# Notebook: a 65-residue minibinder against a TIR domain-containing protein from Carya illinoinensis

Target sequence: MTVFLSFRGANKNFTDHLYSALMRVGIHTFRDDGELPRGGNISTELQKAIHGSKISIVVFSKGYADSKWCLNELVEITHRAKIGVQTLFPIFYHVDTSNIRKQTGTFADAFARHEEQFQNDMERVKGWRAALRDASSHSGWDIKEVANGYYASFSCFFLHFLSFICFKFLSKFYKIERTKIGLTEQVAFG

Starting binder: MDLTPEQYGDKLEEEYGITAEETIDIMQTFSKEFQKHMEALEKGQSEENQQAFFDFMKEAKEKLN

Predicted complex (target, then binder):
Amino acid sequence: MTVFLSFRGANKNFTDHLYSALMRVGIHTFRDDGELPRGGNISTELQKAIHGSKISIVVFSKGYADSKWCLNELVEITHRAKIGVQTLFPIFYHVDTSNIRKQTGTFADAFARHEEQFQNDMERVKGWRAALRDASSHSGWDIKEVANGYYASFSCFFLHFLSFICFKFLSKFYKIERTKIGLTEQVAFG
Amino acid sequence: MDLTPEQYGDKLEEEYGITAEETIDIMQTFSKEFQKHMEALEKGQSEENQQAFFDFMKEAKEKLN
């Protein structure tokens, strides 16, 4: 996987278009919808997908923090971005970045529930809050309602530009990574 | 003459020496200004707003160096 796409269902039309743009340029993309039912040993597959990706695109929506699944992903993604092995690209879909940073509005409601549910593991909740603050401190692409309800940044032009820039970036990194693997290490990944 | 998104990416590297990595860095560092240029190009490309985008990218790269 070359790109990891983290989101929660309310923005599916946007994320379907972004996924299609990435696939059109040949980027392997893992789509992880945090609203879908989970079963089995999903965390192992999730970790493999995140660790195999050099870019994570996180689409924040009003309901993103309701999903413990999304929050667990975000902790891992922000950690990998901090140590420099992954690029985090946030997209703010119909949310104010200040609501995410200050954890107000629907984010406050979600965390009130998490604090009640995880009374015996408040360090996990603290980690989720820190990951949200870290991710929202990155400048990213804002998708907001504009006059007359149009969303200028939702257009195909930006999505295709972003996808092509990701492709050019990954092509250079992938070639360098393959050269190192082919010459020196066949069993060591990452 | 309208350019495709791919042509913008190629011109950035080929004509302005701005790599994909630098473009991502600019998109993240100057995100509000970058978004304004993308929105202008989406509404309708002209020689004026095309050149404004490339001038912005050139200036942004200089600020990062």
């Amino acid at each position: 996987m070359t790109v990891f796409l983290s989101f929660r269902g309310a923005n599916k039309n946007f994320t379907d278009h972004l996924y299609s743009a990435l696939m059109r340029v040949g980027i392997h993309t893992f789509r992880d919808d945090g609203e879908l039912p989970r079963g089995g040993n999903i965390s192992t597959e999730l970790q493999k997908a995140i660790h195999g990706s050099k870019i994570s695109i996180v689409v924040f929506s009003k309901g993103y923090a309701d999903s413990k699944w999304c929050l667990n992903e975000l902790v891992e993604i922000t950690h990998r971005a901090k140590i420099g092995v992954q690029t985090l690209f946030p997209i703010f879909y119909h949310v104010d970045t200040s609501n995410i940073r200050k954890q107000t509005g629907t984010f406050a409601d979600a965390f009130a529930r998490h604090e009640e549910q995880f009374q015996n593991d408040m360090e996990r909740v603290k980690g989720w809050r820190a990951a949200l603050r870290d991710a929202s401190s990155h400048s990213g692409w804002d998708i907001k309602e504009v006059a007359n309800g149009y969303y200028a940044s939702f257009s195909c032009f930006f999505l295709h530009f972003l996808s092509f820039i990701c492709f050019k970036f990954l092509s250079k990194f992938y070639k360098i990574e393959r050269t190192k693997i082919g010459l020196t290490e066949q069993v060591a990944f990452g | 003459m309208d350019l495709t998104p791919e042509q913008y990416g190629d011109k950035l590297e080929e004509e302005y020496g701005i790599t994909a990595e630098e473009t991502i860095d600019i998109m993240q560092t100057f995100s509000k200004e970058f978004q304004k240029h993308m929105e202008a190009l989406e509404k309708g490309q002209s020689e004026e707003n095309q050149q404004a985008f490339f001038d912005f990218m050139k200036e942004a790269k200089e600020k990062l160096n």

Structures and binding changes alike are computed by a structure prediction model; nothing here has been measured in the lab.

## 1. Met1 to Pro

Met1 sits in the loop that opens the binder, with no steady contact to the target. The replacement puts a rigid proline there.

The variant is strongly disfavored by the calculation, so Met1 stays. The model no longer settles on a placement for the binder, and new contacts cannot be read. Since the old residue touches nothing, the contacts do not explain the size of the loss.

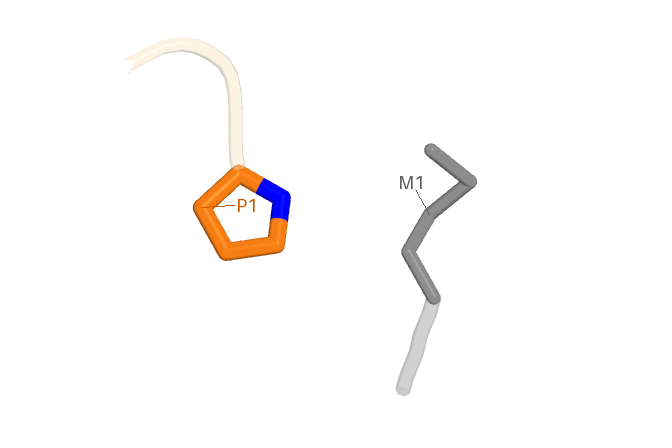
Met1 to Pro, laid onto the earlier design's pose, with the old side chain in gray and the new one in orange; no target residue (these would be blue) is close enough to be drawn. In every panel, a dashed line is a polar contact in that particular model; the text goes by what most predictions agree on, which may be fewer bonds.

## 2. Ala20 to Leu

Ala20, on helix 2 of the binder, lies against the target's Lys168 and Phe169. Leucine keeps the position nonpolar but adds bulk.

This replacement is predicted to destabilize the complex severely, and Ala20 is kept. The prediction offers no trustworthy arrangement of the two chains. A likely reason is size: the small alanine may fit a close approach that leucine cannot.

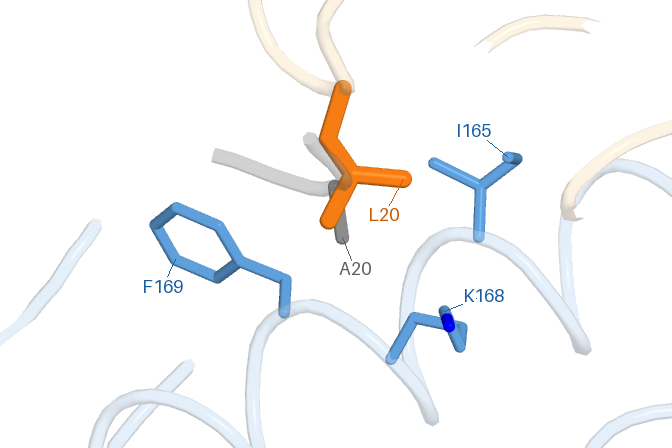
Ala20 to Leu, with the target's Ile165, Lys168 and Phe169.

## 3. Leu41 to Asp and Glu42 to Lys

Both residues are on helix 3. Leu41 rests against the target's Phe157; Glu42 touches Phe157 and Ser155 and hydrogen-bonds to Ser155. The two replacements are made together, one swapping a greasy side chain for an acid, the other reversing a charge.

The calculation sees no real difference, and neither replacement is carried forward. Asp41 loses the contact with Phe157, while Lys42 turns to the target's Tyr150, Ser153 and Phe154. Farther away, the salt bridge between the binder's Glu6 and the target's Arg24 disappears. The new lysine contacts may offset what is lost, but the pair cannot be separated here.

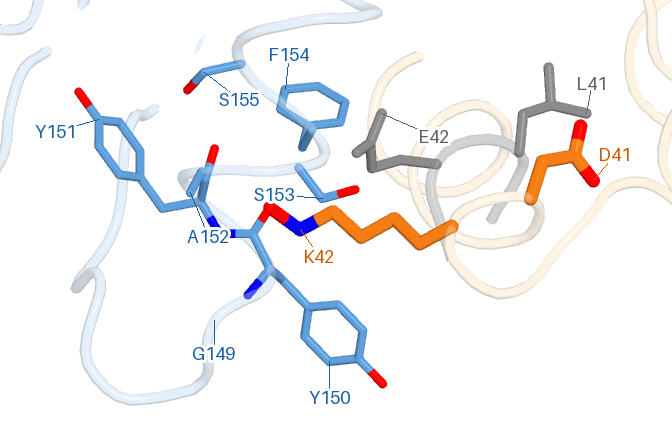
Leu41 to Asp and Glu42 to Lys, with the target's Gly149, Tyr150, Tyr151, Ala152, Ser153, Phe154 and Ser155.

## 4. Glu39 to Leu

Glu39, also on helix 3, is at the edge of the interface, with only a marginal contact to the target's Ser153. Leucine removes its charge.

Predicted binding is essentially unchanged, and the best design so far keeps Glu39. Leu39 now lies against the target's Phe154, a natural partner for a nonpolar side chain, but the Glu6 salt bridge to Arg24 is lost again. The gain and the loss may roughly cancel.

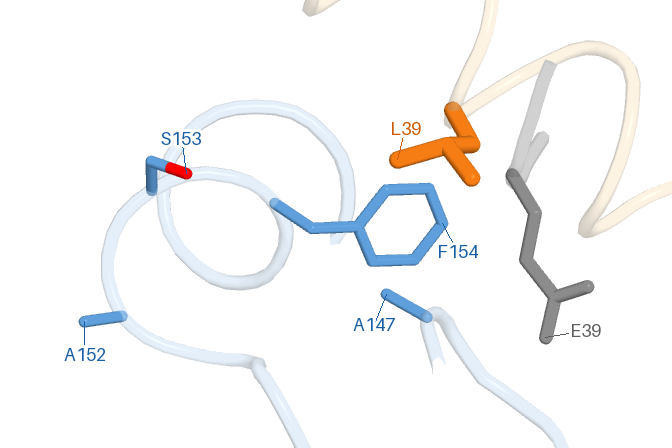
Glu39 to Leu, with the target's Ala147, Ala152, Ser153 and Phe154.

## 5. Glu6 to Arg and Phe34 to Asn

Glu6, on helix 1, forms a salt bridge with the target's Arg24 and touches Phe164. Phe34, on helix 3, lies against Trp141 and Phe161. This variant reverses the charge at the first position and puts a small polar side chain at the second.

Together the replacements are strongly disfavored by the calculation, and both are dropped. No dependable pose emerges. Losing an aromatic side chain that faces two aromatic target residues could well be costly, but this variant alone cannot say which replacement does the harm.

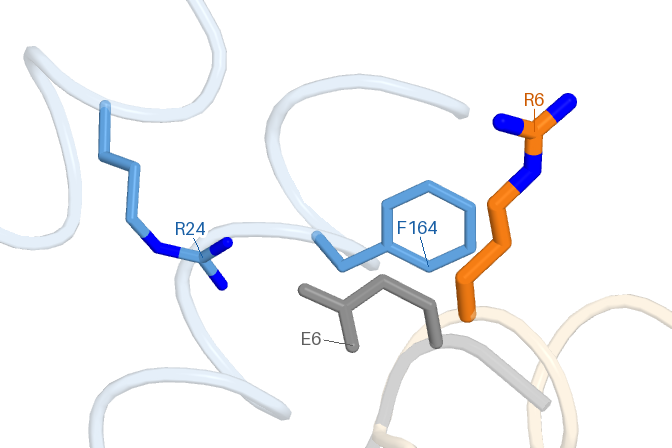
Glu6 to Arg, laid onto the earlier design's pose, with the target's Arg24 and Phe164.

## 6. Glu42 to Met

Here Glu42, with its hydrogen bond to the target's Ser155 and its contact with Phe157, is replaced alone. Methionine is of similar length but uncharged.

The complex is predicted to be heavily destabilized, so Glu42 remains. The model finds no placement it can stand behind. Lys42 was tolerated alongside Asp41, so a charged side chain, rather than a negative one specifically, may be what this position prefers.

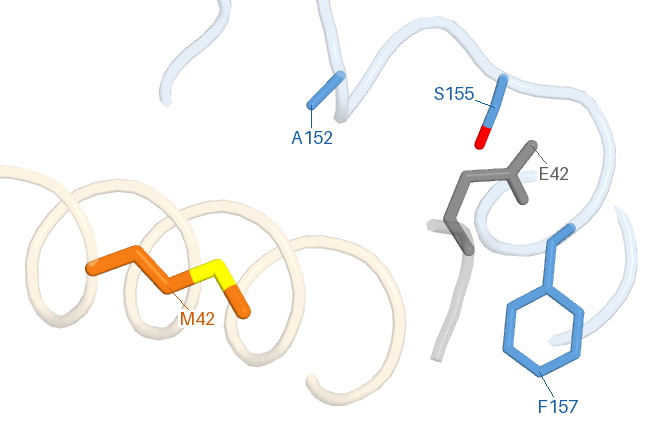
Glu42 to Met, laid onto the earlier design's pose, with the target's Ala152, Ser155 and Phe157.

## 7. Glu6 to Ile and Glu21 to Lys

Glu6 again starts with its salt bridge to the target's Arg24 and its contact with Phe164. Glu21, on helix 2, touches Phe169. One acid becomes a nonpolar residue and the other becomes a base.

The calculation strongly disfavors the pair, and neither replacement is kept. With the binder's position left uncertain, there are no new contacts to interpret. Isoleucine cannot form a salt bridge, but the blame may lie with either residue or with the combination.

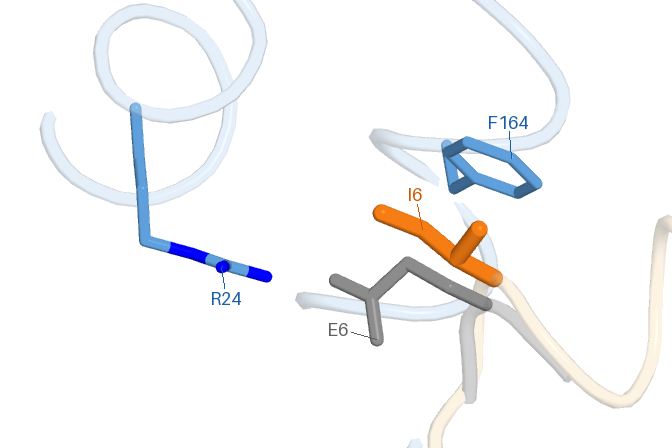
Glu6 to Ile, laid onto the earlier design's pose, with the target's Arg24 and Phe164.

## 8. Glu6 to Arg

The charge reversal at position 6 returns, this time without any change at Phe34. The old residue is still the glutamate paired with the target's Arg24 and resting on Phe164.

On its own, the replacement leaves predicted binding about level, and the best design so far is unchanged. Arg6 stays against Phe164 and finds a new salt bridge with the target's Glu185, so one charge pair probably stands in for another. It follows that Arg6 alone does not account for the large loss in variant 5; that loss needs Asn34, alone or in combination.

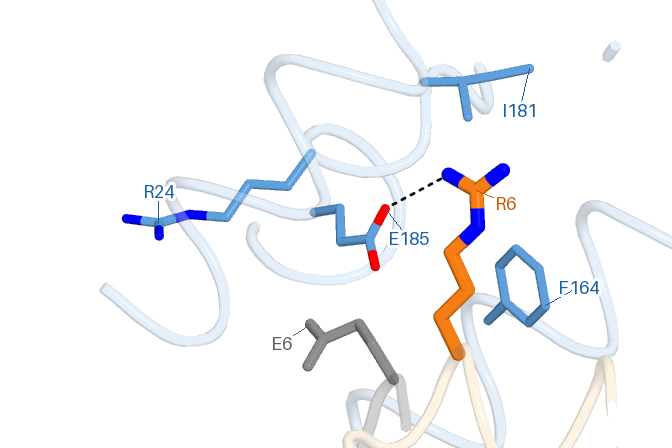
Glu6 to Arg, with the target's Arg24, Phe164, Ile181 and Glu185.

## 9. Leu12 to Trp

Leu12, on helix 1, lies against the target's Phe161. Tryptophan is nonpolar too, though far larger.

This variant is predicted to destabilize the complex greatly, and Leu12 is retained. The calculation does not commit to any binding pose. Bulk is the likeliest problem, since the replacement keeps the position nonpolar.

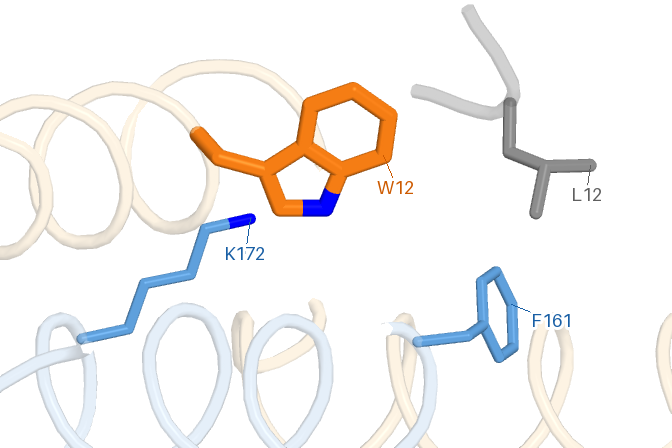
Leu12 to Trp, laid onto the earlier design's pose, with the target's Phe161 and Lys172.

## 10. Met38 to Phe and Gln50 to Lys

Met38, on helix 3, touches four aromatic target residues: Trp141, Phe157, Phe158 and Phe161. Gln50, on helix 4, has no steady target contact. The first replacement brings in an aromatic ring, the second a positive charge.

The pair is favored by the calculation, by a clear margin, and both replacements are carried forward. Phe38 meets the same four residues, and Lys50 still touches nothing. Glu39 gains a contact with Trp141, while Glu6 loses its salt bridge to Arg24 and Leu41 its contact with Phe157. An aromatic ring among aromatic neighbors is a plausible source of the gain, but Lys50 has not been tested apart from it.

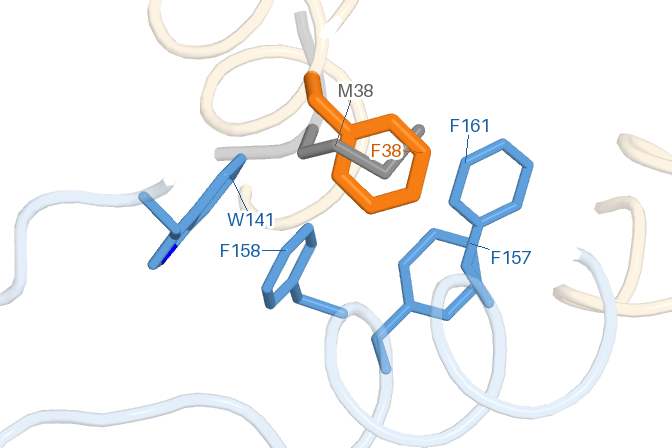
Met38 to Phe, with the target's Trp141, Phe157, Phe158 and Phe161.

## 11. Phe30 to Tyr

Phe30 lies in the loop before helix 3 and makes no steady contact with the target. Tyrosine adds only a hydroxyl group.

The replacement is disfavored by the calculation, plainly though not drastically, and Phe30 stays. Tyr30 has no target contact either. Nearby, Ser31 gains a hydrogen bond to the backbone of the target's Gly140, and Glu39 loses Trp141. These small shifts do not clearly explain the result.

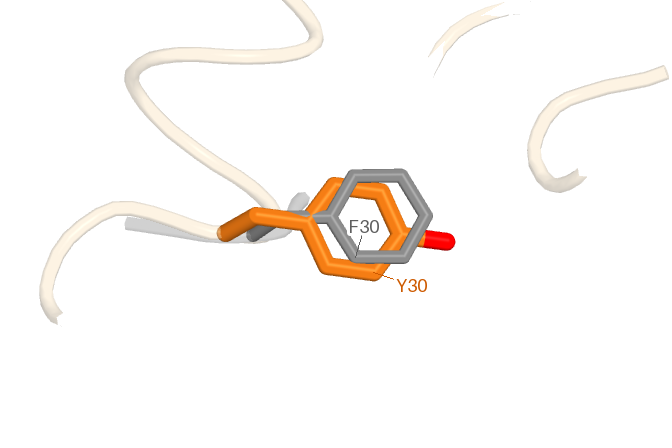
Phe30 to Tyr; no target residue is close enough to be drawn.

## 12. Phe38 to Ile

Phe38, now part of the best design so far, rests against the target's Trp141, Phe157, Phe158 and Phe161. Isoleucine is nonpolar but shorter and without a ring.

A large loss is predicted, and Phe38 is kept. Ile38 touches only Phe157; Glu39 also leaves Trp141, while Met27 picks up Leu162. The shorter side chain probably cannot cover the aromatic patch that both phenylalanine and the original methionine reach.

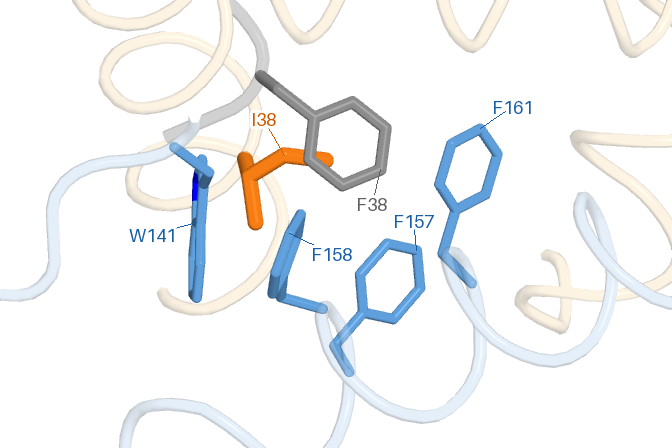
Phe38 to Ile, with the target's Trp141, Phe157, Phe158 and Phe161.

## 13. Gln45 to Asp

Gln45 is in the loop after helix 3, with at most a fleeting contact to the target's Phe157. Aspartate is shorter and negatively charged.

The variant is predicted to stabilize the complex, a clear improvement, and Asp45 joins Phe38 and Lys50 in the best design so far. Asp45 itself has no steady target contact. Elsewhere, Met1 now lies against Phe157 and Glu42 hydrogen-bonds to Ser155. Any benefit is therefore probably indirect, and the contacts do not show how it arises.

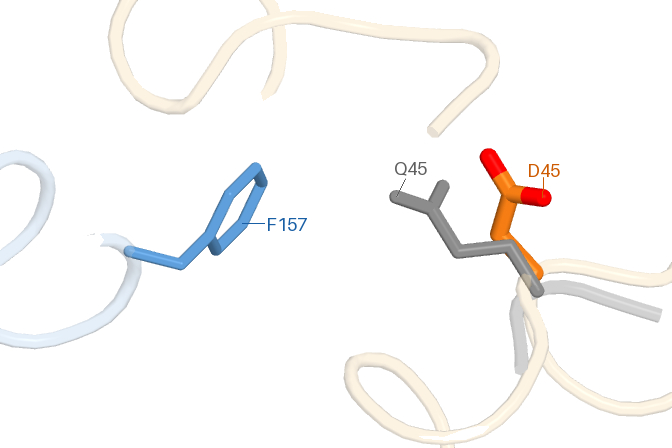
Gln45 to Asp, with the target's Phe157.

## 14. Phe38 to Tyr

Position 38 is tried again. Phe38 still faces Trp141, Phe157, Phe158 and Phe161 on the target; tyrosine preserves the ring and adds a hydroxyl.

The calculation strongly disfavors it, so Phe38 stays. Tyr38 touches only Phe154 and Phe158. Gln28 loses its contact with Ser139 and its hydrogen bond to that residue's backbone, and Glu39 loses Trp141. The added polar group likely suits these greasy surroundings poorly.

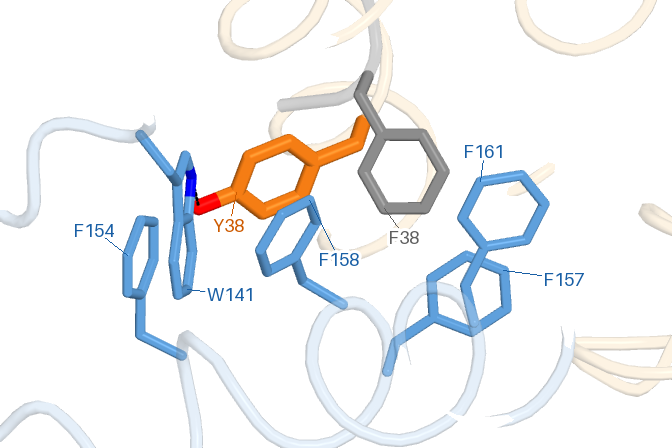
Phe38 to Tyr, with the target's Trp141, Phe154, Phe157, Phe158 and Phe161.

## 15. Phe34 to Leu and Gln35 to Phe

These neighbors are on helix 3. Phe34 touches the target's Trp141 and Phe161; Gln35 touches Trp141 and Asp142 and hydrogen-bonds to the backbone of Asp142. The variant removes one aromatic ring and adds another next door.

Together they are predicted to destabilize the complex to a moderate degree, and neither is adopted. Leu34 keeps Trp141 but not Phe161. Phe35 meets Trp141 and Phe154, but cannot replace glutamine's side-chain hydrogen bond. Gln28 and Glu42 also lose hydrogen bonds to the target's backbone, despite some new nonpolar contacts from Ile24 and Met27. Lost polar contacts may outweigh the added greasy ones, with the share of each replacement unknown.

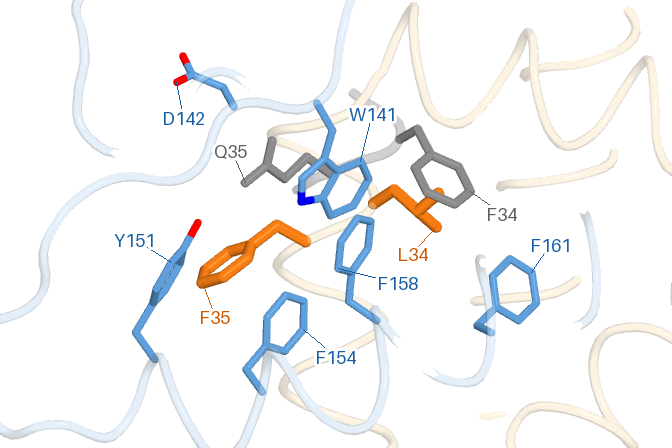
Phe34 to Leu and Gln35 to Phe, with the target's Trp141, Asp142, Tyr151, Phe154, Phe158 and Phe161.

## 16. Pro5 to Ile

Pro5, at the start of helix 1, lies against the target's Phe157, His160 and Phe161. Isoleucine is also nonpolar, but more flexible.

Even so, the replacement is strongly disfavored by the calculation, and Pro5 is retained. Ile5 touches the same three residues. The recorded losses are distant: Gln28 lets go of Ser139, and Gln35 loses its contact with Asp142. The local contacts give no reason for so large a drop.

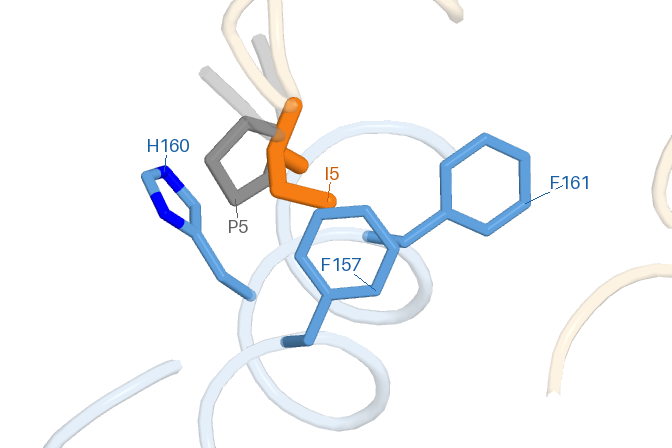
Pro5 to Ile, with the target's Phe157, His160 and Phe161.

## 17. Asp10 to Met

Asp10, on helix 1, touches the target's Phe164 and forms a salt bridge with Lys168. Methionine gives up the charge for a longer, nonpolar side chain.

Predicted binding barely moves, and Asp10 stays in the best design so far. Met10 keeps Phe164 but loses the salt bridge. Better nonpolar contact with the phenylalanine may make up for the missing charge pair.

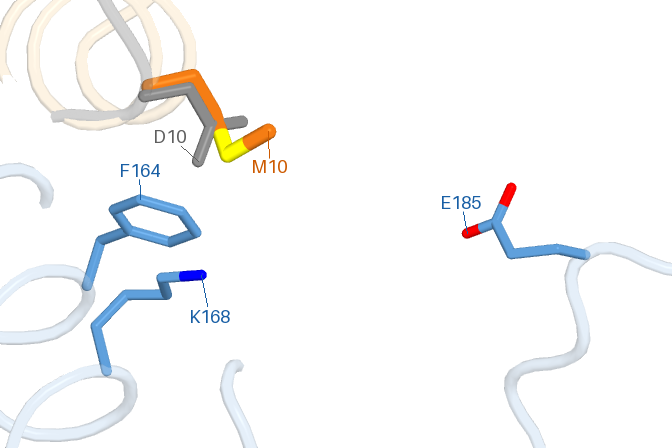
Asp10 to Met, with the target's Phe164, Lys168 and Glu185.

## 18. Ser31 to Lys and Gln35 to Lys

Ser31, at the start of helix 3, only grazes the target's Ser139 and Gly140. Gln35 touches Trp141 and Asp142, with its hydrogen bond to the Asp142 backbone. Both become lysine, adding two positive charges.

The complex is predicted to be destabilized severely, and both replacements are rejected. Lys31 lies against Ser139; Lys35 keeps Trp141 but loses Asp142 altogether. Glu42 also loses its hydrogen bond to Ser155, and Glu39 moves from Trp141 to Phe154. Losing glutamine's hydrogen bond probably contributes, though the two lysines are not tested separately.

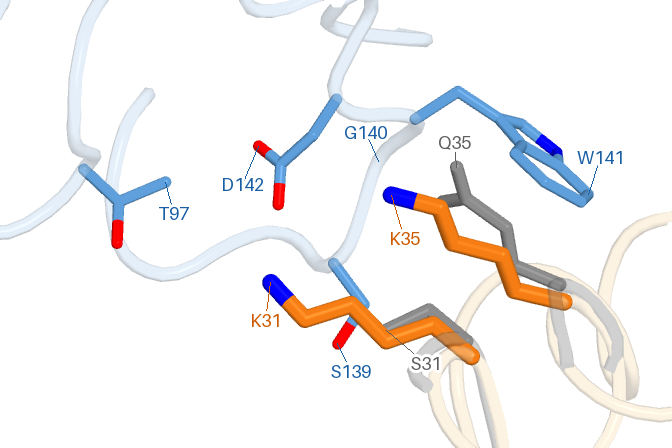
Ser31 to Lys and Gln35 to Lys, with the target's Thr97, Ser139, Gly140, Trp141 and Asp142.

## The best design overall

The best design is the one reached in variant 13, carrying Phe38, Asp45 and Lys50. The calculation favors it over the starting binder by a large margin.

Final design: MDLTPEQYGDKLEEEYGITAEETIDIMQTFSKEFQKHFEALEKGDSEENKQAFFDFMKEAKEKLN

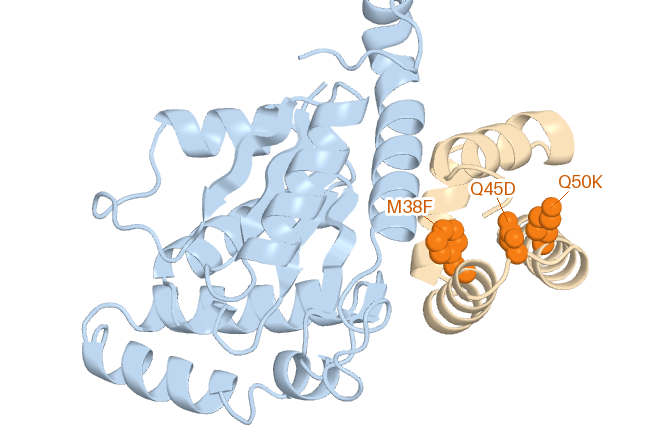
The whole final complex, with the target in pale blue, the binder in pale orange, and the side chains that differ from the start as orange spheres.

## What this target wants from a binder

The predictions favor a binder that covers the target's aromatic surface, chiefly Trp141, Phe157, Phe158 and Phe161, with well-fitted nonpolar side chains. Position 38 is the clearest case: phenylalanine is preferred, while isoleucine and tyrosine are heavily disfavored. Its gain over methionine arrived together with Lys50, so that step keeps some doubt. Phe34 also appears worth keeping, though it was only ever changed alongside another residue.

Fit matters as much as greasiness. The predictions favor proline at 5, leucine at 12 and a small alanine at 20; the bulkier residues tried at 12 and 20 fare badly.

Around this patch, polar side chains have particular jobs. Gln35 is best left able to hydrogen-bond to the Asp142 backbone, although both of its replacements came in pairs. Position 42 seems to want a charged side chain: glutamate serves well, lysine was tolerated beside Asp41, and methionine was not.

The rim is more forgiving. Arginine at 6, leucine at 39 and methionine at 10 change little, so no single salt bridge there looks essential. Finally, residues without target contacts still deserve care: changes at 1 and 30 are disfavored, while Asp45 helps, for reasons the contacts leave open.